Engineer: The target is an antitoxin Xre/MbcA/ParS-like toxin-binding domain-containing protein from Actinomycetota, possibly just one domain of it.

Target sequence: MAATQTLQEPREYRALVDRIRDSALTTAELAQVTGVKDRQVQHWSSGTHRPQGQTRDRLLEVAYIVEQLSDVYSREGVDIWLHGRNRGLDGRRPIDLLRAGDFETVLYAVERLRSGAA

Starting minibinder: SLSDKEVVEILKSLIKKFKESNDKEEKEELVKEIKETLNANPIRPRLFRKFMIVFIELKISVEQQ

In silico complex, binder last:
Amino acid sequence: MAATQTLQEPREYRALVDRIRDSALTTAELAQVTGVKDRQVQHWSSGTHRPQGQTRDRLLEVAYIVEQLSDVYSREGVDIWLHGRNRGLDGRRPIDLLRAGDFETVLYAVERLRSGAA
Amino acid sequence: SLSDKEVVEILKSLIKKFKESNDKEEKEELVKEIKETLNANPIRPRLFRKFMIVFIELKISVEQQ
Repeated sequence: MAATQTLQEPREYRALVDRIRDSALTTAELAQVTGVKDRQVQHWSSGTHRPQGQTRDRLLEVAYIVEQLSDVYSREGVDIWLHGRNRGLDGRRPIDLLRAGDFETVLYAVERLRSGAA
Repeated sequence: SLSDKEVVEILKSLIKKFKESNDKEEKEELVKEIKETLNANPIRPRLFRKFMIVFIELKISVEQQ
């Protein structure tokens, strides 16, 4: 599977981070999900630094979750869904699962939601 | 339903067309087709994760043009 050569410049991540922060996660939440300090997220937002390695992968996973939710919900709806307790998750909040690194469980819940919306 | 191999070949073809294109609108449509292919065709988690990351990379790339 060939990897692309795209998304290499720090400024490309600024727009991605800003989109996530506008609709889904606070700076502190994004820092927790990606495993960095708040200041690092601010550096990504400034366009002067980029995430690397596993931190980068985590950021892109969050971006995908937000992308999939945005097919179903408005910006405010995405925020509400991520922060609300969810019966299919045994009363847990999706944001708490993301903090714990459980991308797959959140993705599965999003896919169930999208199947019902169709 | 499509096998994992069949889905991977479709995704590779779309990615190749994206890389060969010089037209922003065509690239935007190809990114949309990649997303739709992933949405419609469950594949093994390891393969899914690889192509999901590629999708995000290409989407952001075209938005920055």

Analyst: Every structure and outcome here is computed rather than measured.

Engineer: The first round swaps E28L+K59L into the binder. What happens to the bound state?

Analyst: It is predicted to be about as stable, so the starting design remains the incumbent. Position 28 makes no lasting target contact with either side chain. K59, in helix 3, forms a salt bridge with target E67, whereas leucine only grazes E67 and R19. Binder R49 also loses its bridge to target D57, while binder I60 gains contact with target E12. The K59 bridge seems dispensable in this combination.

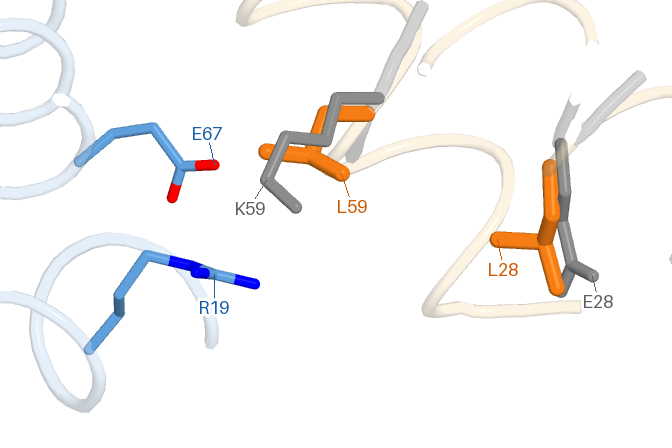
K59L and E28L with target R19 and E67, showing old side chains in gray, new ones in orange and target residues in blue. Only one of the repeated predictions is pictured each time, with dashes for its possible hydrogen bonds; the text goes by what most predictions agree on, which may be fewer bonds.

Engineer: How does V54I+K59E fare against the incumbent?

Analyst: Far worse, with no reliable binding mode predicted. V54 has no regular target partner. Glutamate at 59 would face target E67, plausibly turning attraction into repulsion, though the swaps aren't tested separately.

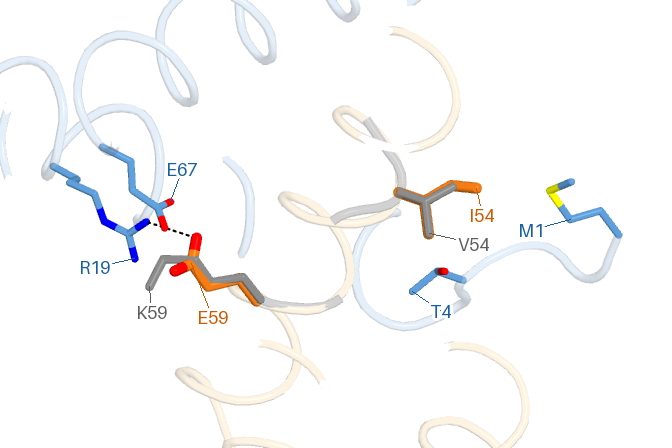
K59E and V54I with target M1, T4, R19 and E67.

Engineer: Should R49I+F55L go forward?

Analyst: No; predicted binding falls sharply, and the binder cannot be placed with confidence. In helix 3, R49 pairs with target D57 and E61, and F55 rests against target Y64 and E67. The variant gives up both a charge and an aromatic ring, and either loss could matter.

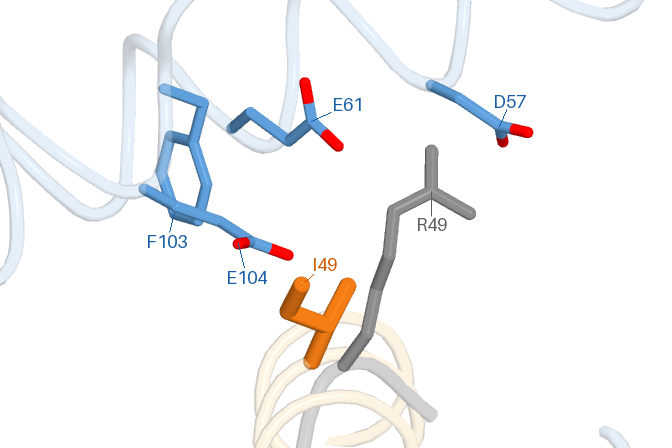
R49I laid onto the earlier design's pose, with target D57, E61, F103 and E104.

Engineer: How does F51W affect the bound state?

Analyst: It is destabilised in the prediction. Neither ring at this helix 3 position keeps a target contact. Binder R49 loses its bridge to target D57, but that also happens harmlessly in round one, so the contacts don't explain the decline.

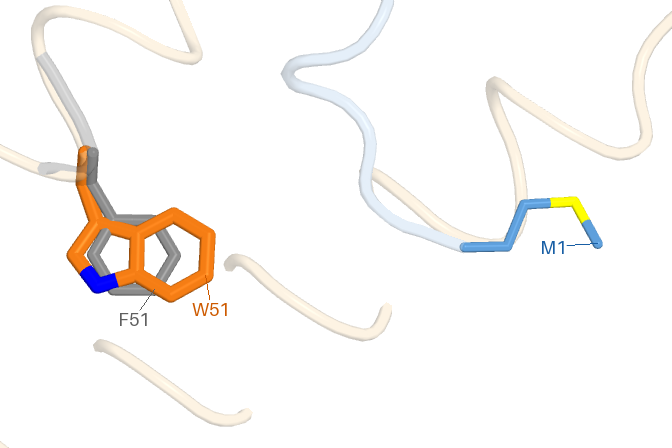
F51W with target M1.

Engineer: How does I56A compare?

Analyst: It is predicted to fare far worse, with no dependable pose. I56, midway along helix 3, nestles against target A63 and Y64. Alanine probably leaves a gap there, and this lone swap suggests that the site needs hydrophobic bulk.

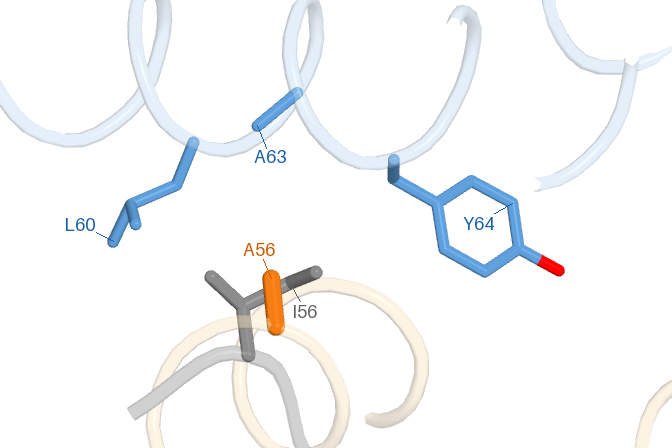
I56A with target L60, A63 and Y64.

Engineer: Is V8Y+E63Y worth keeping?

Analyst: No; it seems to undermine binding severely, leaving no credible modelled complex. V8, in helix 1, doesn't engage the target, while E63, late in helix 3, pairs with target R19. Tyrosine cannot replace that charge, but a bulky ring at 8 might also disturb the binder's fold.

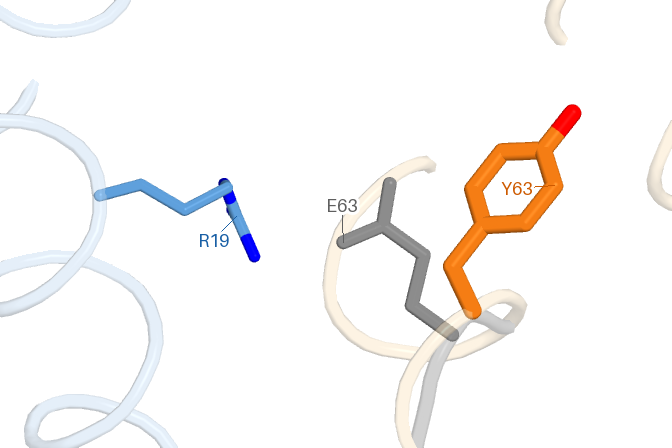
E63Y with target R19.

Engineer: What does Q64H do to the bound state?

Analyst: It is predicted to destabilise it. Glutamine and histidine both lie against target E12 from the binder's C-terminal end. The rigid ring may fit less comfortably, but the contacts show no clear cause.

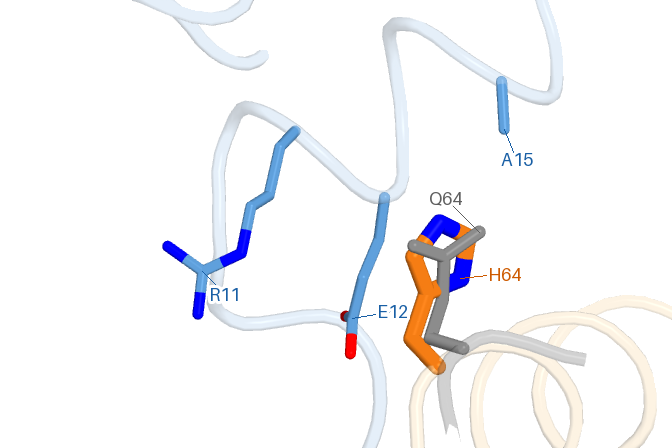
Q64H with target R11, E12 and A15.

Engineer: How does E57R+Q64E fare?

Analyst: Far worse; the prediction finds no convincing pose. Binder E57, in helix 3, touches target L7 and pairs with target R56. Arginine there would face another positive charge, while glutamate at 64 would sit beside target E12. Either repulsion could contribute.

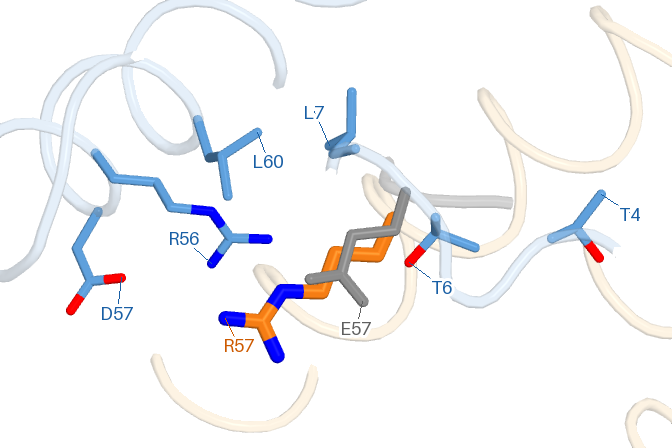
E57R with target T4, T6, L7, R56, D57 and L60.

Engineer: Should we adopt R49L+E57A?

Analyst: No; modelled binding is much weaker, and the placement becomes uncertain. This removes binder R49's bridges to target D57 and E61, along with binder E57's bridge to target R56. Neutral replacements cannot supply that pairing, though I can't divide the blame between them.

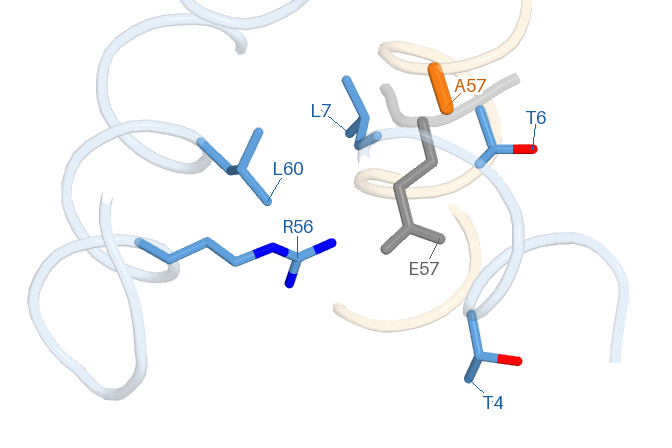
E57A with target T4, T6, L7, R56 and L60.

Engineer: What is the impact of K19N+F55I on the bound state?

Analyst: A large predicted destabilisation, without a trustworthy pose. K19, in helix 1, only skims target T4, whereas F55 leans on target Y64 and E67. Both aliphatic replacements for F55 accompany steep declines, suggesting that its flat ring matters, although each comes with a second swap.

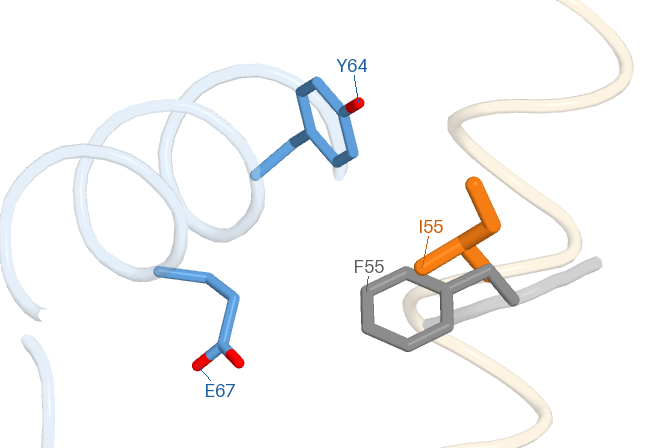
F55I with target Y64 and E67.

Engineer: How does E63V measure up?

Analyst: It fares worse in the prediction. The salt bridge to target R19 gives way to a faint touch. Valine is uncharged and also less suited to a helix, so both properties may favor glutamate.

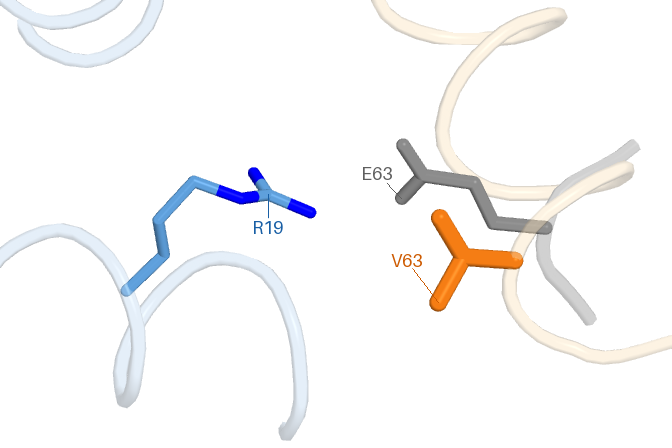
E63V with target R19.

Engineer: Should S61K+Q64A go forward?

Analyst: Yes; it is predicted to boost binding and becomes the incumbent. S61, in helix 3, has no stable partner, but lysine reaches target E12 for a salt bridge and hydrogen-bonds to the backbone of target L7. A64 retains Q64's contact with E12, and its own backbone hydrogen-bonds to target R11. Binder E57 and I60 pick up target Q8, and I60 also gains E12 while losing L7. The new charge pair is a plausible contributor, but neither swap is isolated.

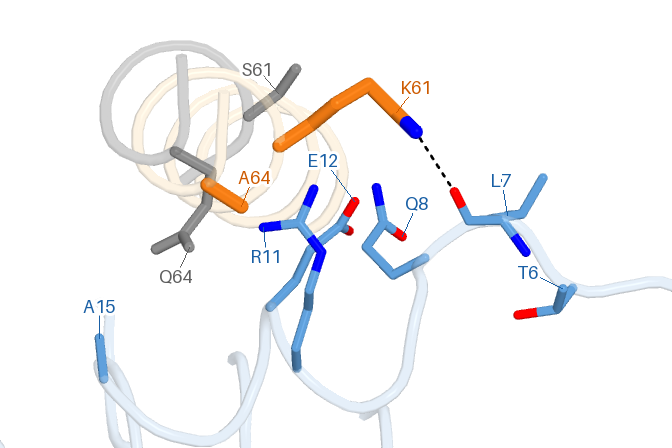
Q64A and S61K with target T6, L7, Q8, R11, E12 and A15.

Engineer: With those carried along, how does K35Q affect the bound state?

Analyst: It is computed to be less stable. K35, in helix 2, bridges target E67 and D71, while glutamine merely brushes target E67 and Q68. Binder N39 also loses hydrogen bonds to target Q68 and R114, and binder F55 loses contact with E67. The positive charge probably secures this edge of the interface.

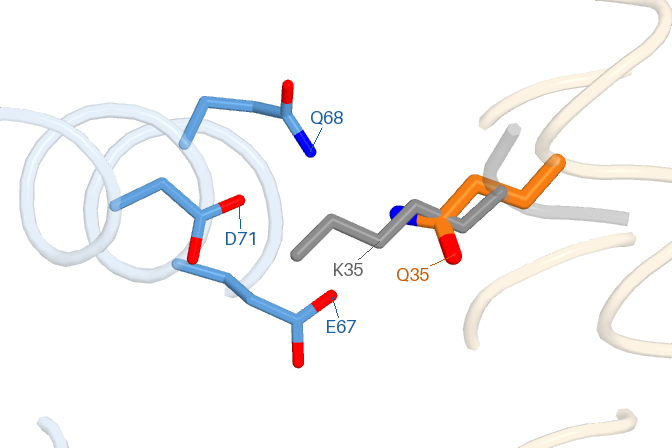
K35Q with target E67, Q68 and D71.

Engineer: How does N39W+I53N fare?

Analyst: Far worse by prediction, and the binder shifts position. In helix 2, tryptophan trades N39's hydrogen bonds to target Q68 and R114 for a glancing contact with target E111. In helix 3, I53 rests on target D57, but asparagine hardly reaches D57 or L60. Binder K35, E57 and I60 lose contacts too. Crowding at 39 or lost packing at 53 could be responsible.

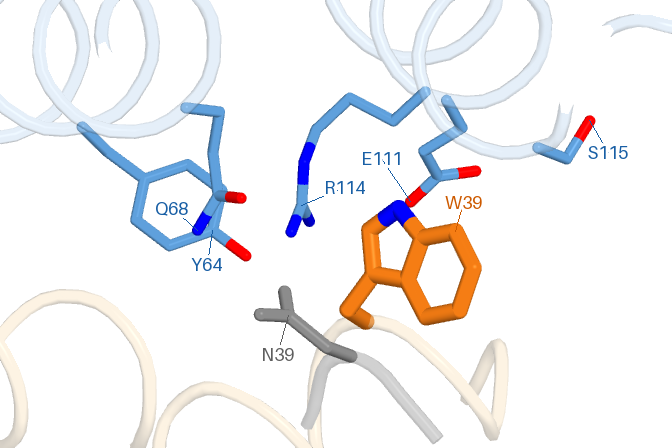
N39W with target Y64, Q68, E111, R114 and S115.

Engineer: Does I56G+K59Y merit a place?

Analyst: No; predicted binding drops steeply, and no pose is well supported. In the incumbent, I56 sits among target L16, L60, A63 and Y64. Glycine would empty that site and loosen the helix, while tyrosine forfeits K59's bridge to target E67. Given I56A, the glycine alone might suffice to explain it.

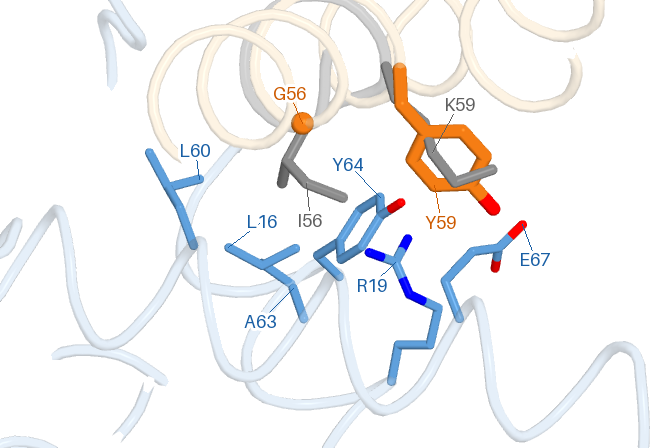
K59Y and I56G with target L16, R19, L60, A63, Y64 and E67.

Engineer: What does E57K do to the bound state?

Analyst: It greatly destabilises the modelled complex. Binder E57 bridges target R56, contacts target L60 and has a backbone hydrogen bond with target Q8. Lysine instead lies against target T6 and L7, with its positive charge near R56. Binder I60 and A64 also shed contacts. This single swap supports a need for negative charge at 57, consistent with the arginine and alanine variants.

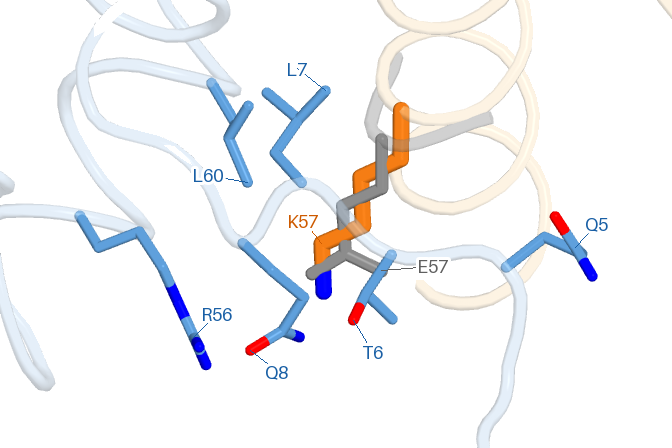
E57K with target Q5, T6, L7, Q8, R56 and L60.

Engineer: How does K35Y+P45V compare with the incumbent?

Analyst: It is expected to fare worse. Tyrosine contacts target Y64 and E67 and hydrogen-bonds to target D71, but K35's salt bridges are gone. Early in helix 3, valine settles against target E104, which proline scarcely meets. Binder R49 and I53 gain contacts, while binder K59 loses its packing against E67. Alongside K35Q, this suggests that neutral contacts substitute poorly for the charge at 35, although P45V may contribute.

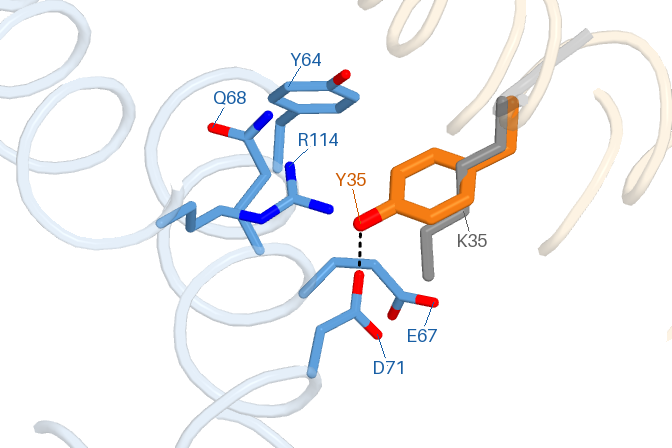
K35Y with target Y64, E67, Q68, D71 and R114.

Engineer: Should I53R go forward?

Analyst: Yes; predicted binding improves greatly, making this the incumbent. Isoleucine offers only a nonpolar surface to target D57. Arginine lies along target D57, L60 and E61 and forms salt bridges with both acids. Binder R49 gains target L107, while binder I60 loses target Q8. Arginine's long stem and charged tip seem to suit this patch, and the short, neutral asparagine of the earlier variant offers neither.

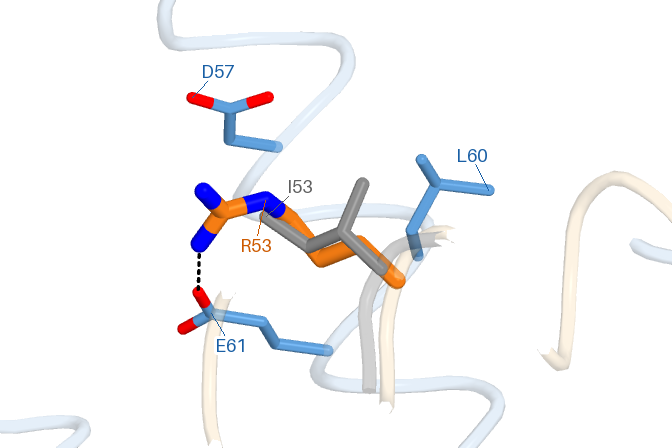
I53R with target D57, L60 and E61.

Engineer: On that background, how does I43M+V54I affect the bound state?

Analyst: It is predicted to stabilise it, and both swaps are kept. In the loop before helix 3, I43 has no persistent contact, whereas the M43 backbone hydrogen-bonds to target Y108. Position 54 still has no target partner. Binder P45 gains target E104, and binder E57 touches target T6 and hydrogen-bonds to its backbone, giving up its bond to Q8. Binder F48 loses target Y64, and binder I60 loses target E12. The benefit may come from subtle reseating, with neither swap creditable alone. V54I's presence here also points toward K59E as the trouble in round two.

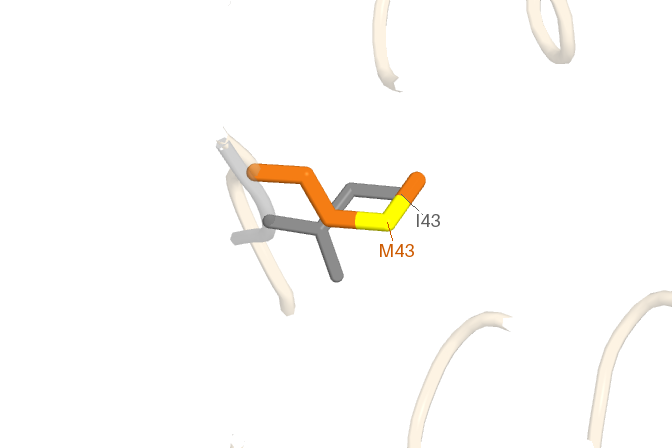
I43M, with no target residue close enough to be drawn.

Engineer: Which design is best overall?

Analyst: This incumbent, carrying I43M+I53R+V54I+S61K+Q64A. It is predicted to bind far better than the start, with a confidently modelled interface.

Final sequence: SLSDKEVVEILKSLIKKFKESNDKEEKEELVKEIKETLNANPMRPRLFRKFMRIFIELKIKVEAQ

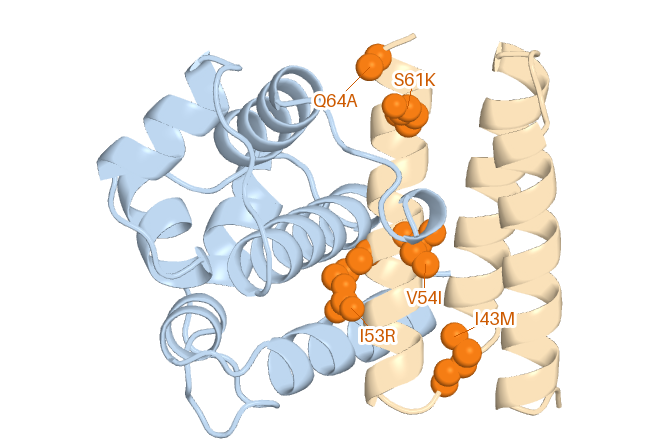
The final complex, with the target pale blue, the binder pale orange and side chains that differ from the start as orange spheres.

Engineer: What does this target want from a binder?

Analyst: The predictions favor a helix with a hydrophobic centre flanked by matched charges. Binder I56 supplies bulk against target L60, A63 and Y64, and F55 probably needs its ring against Y64. Binder F48, M52 and I60 extend the nonpolar contact, though none is varied here.

Around that centre, single swaps support arginine at 53 for target D57 and E61, lysine at 35 for target E67 and D71, glutamate at 57 for target R56, and glutamate at 63 for target R19. Paired swaps give weaker support to R49 near target E61, K61 near target E12, a small polar N39 near target Q68, and the accompanying A64, M43 and I54.

The predictions disfavor shrinking binder position 56, neutralising 35 or 63, and placing like charges together, especially a positive 57 and probably a negative 59. They also disfavor tryptophan at 51 and histidine at 64. Extra contacts alone are no guarantee: the favored side chains fill the hydrophobic centre or meet an opposite charge.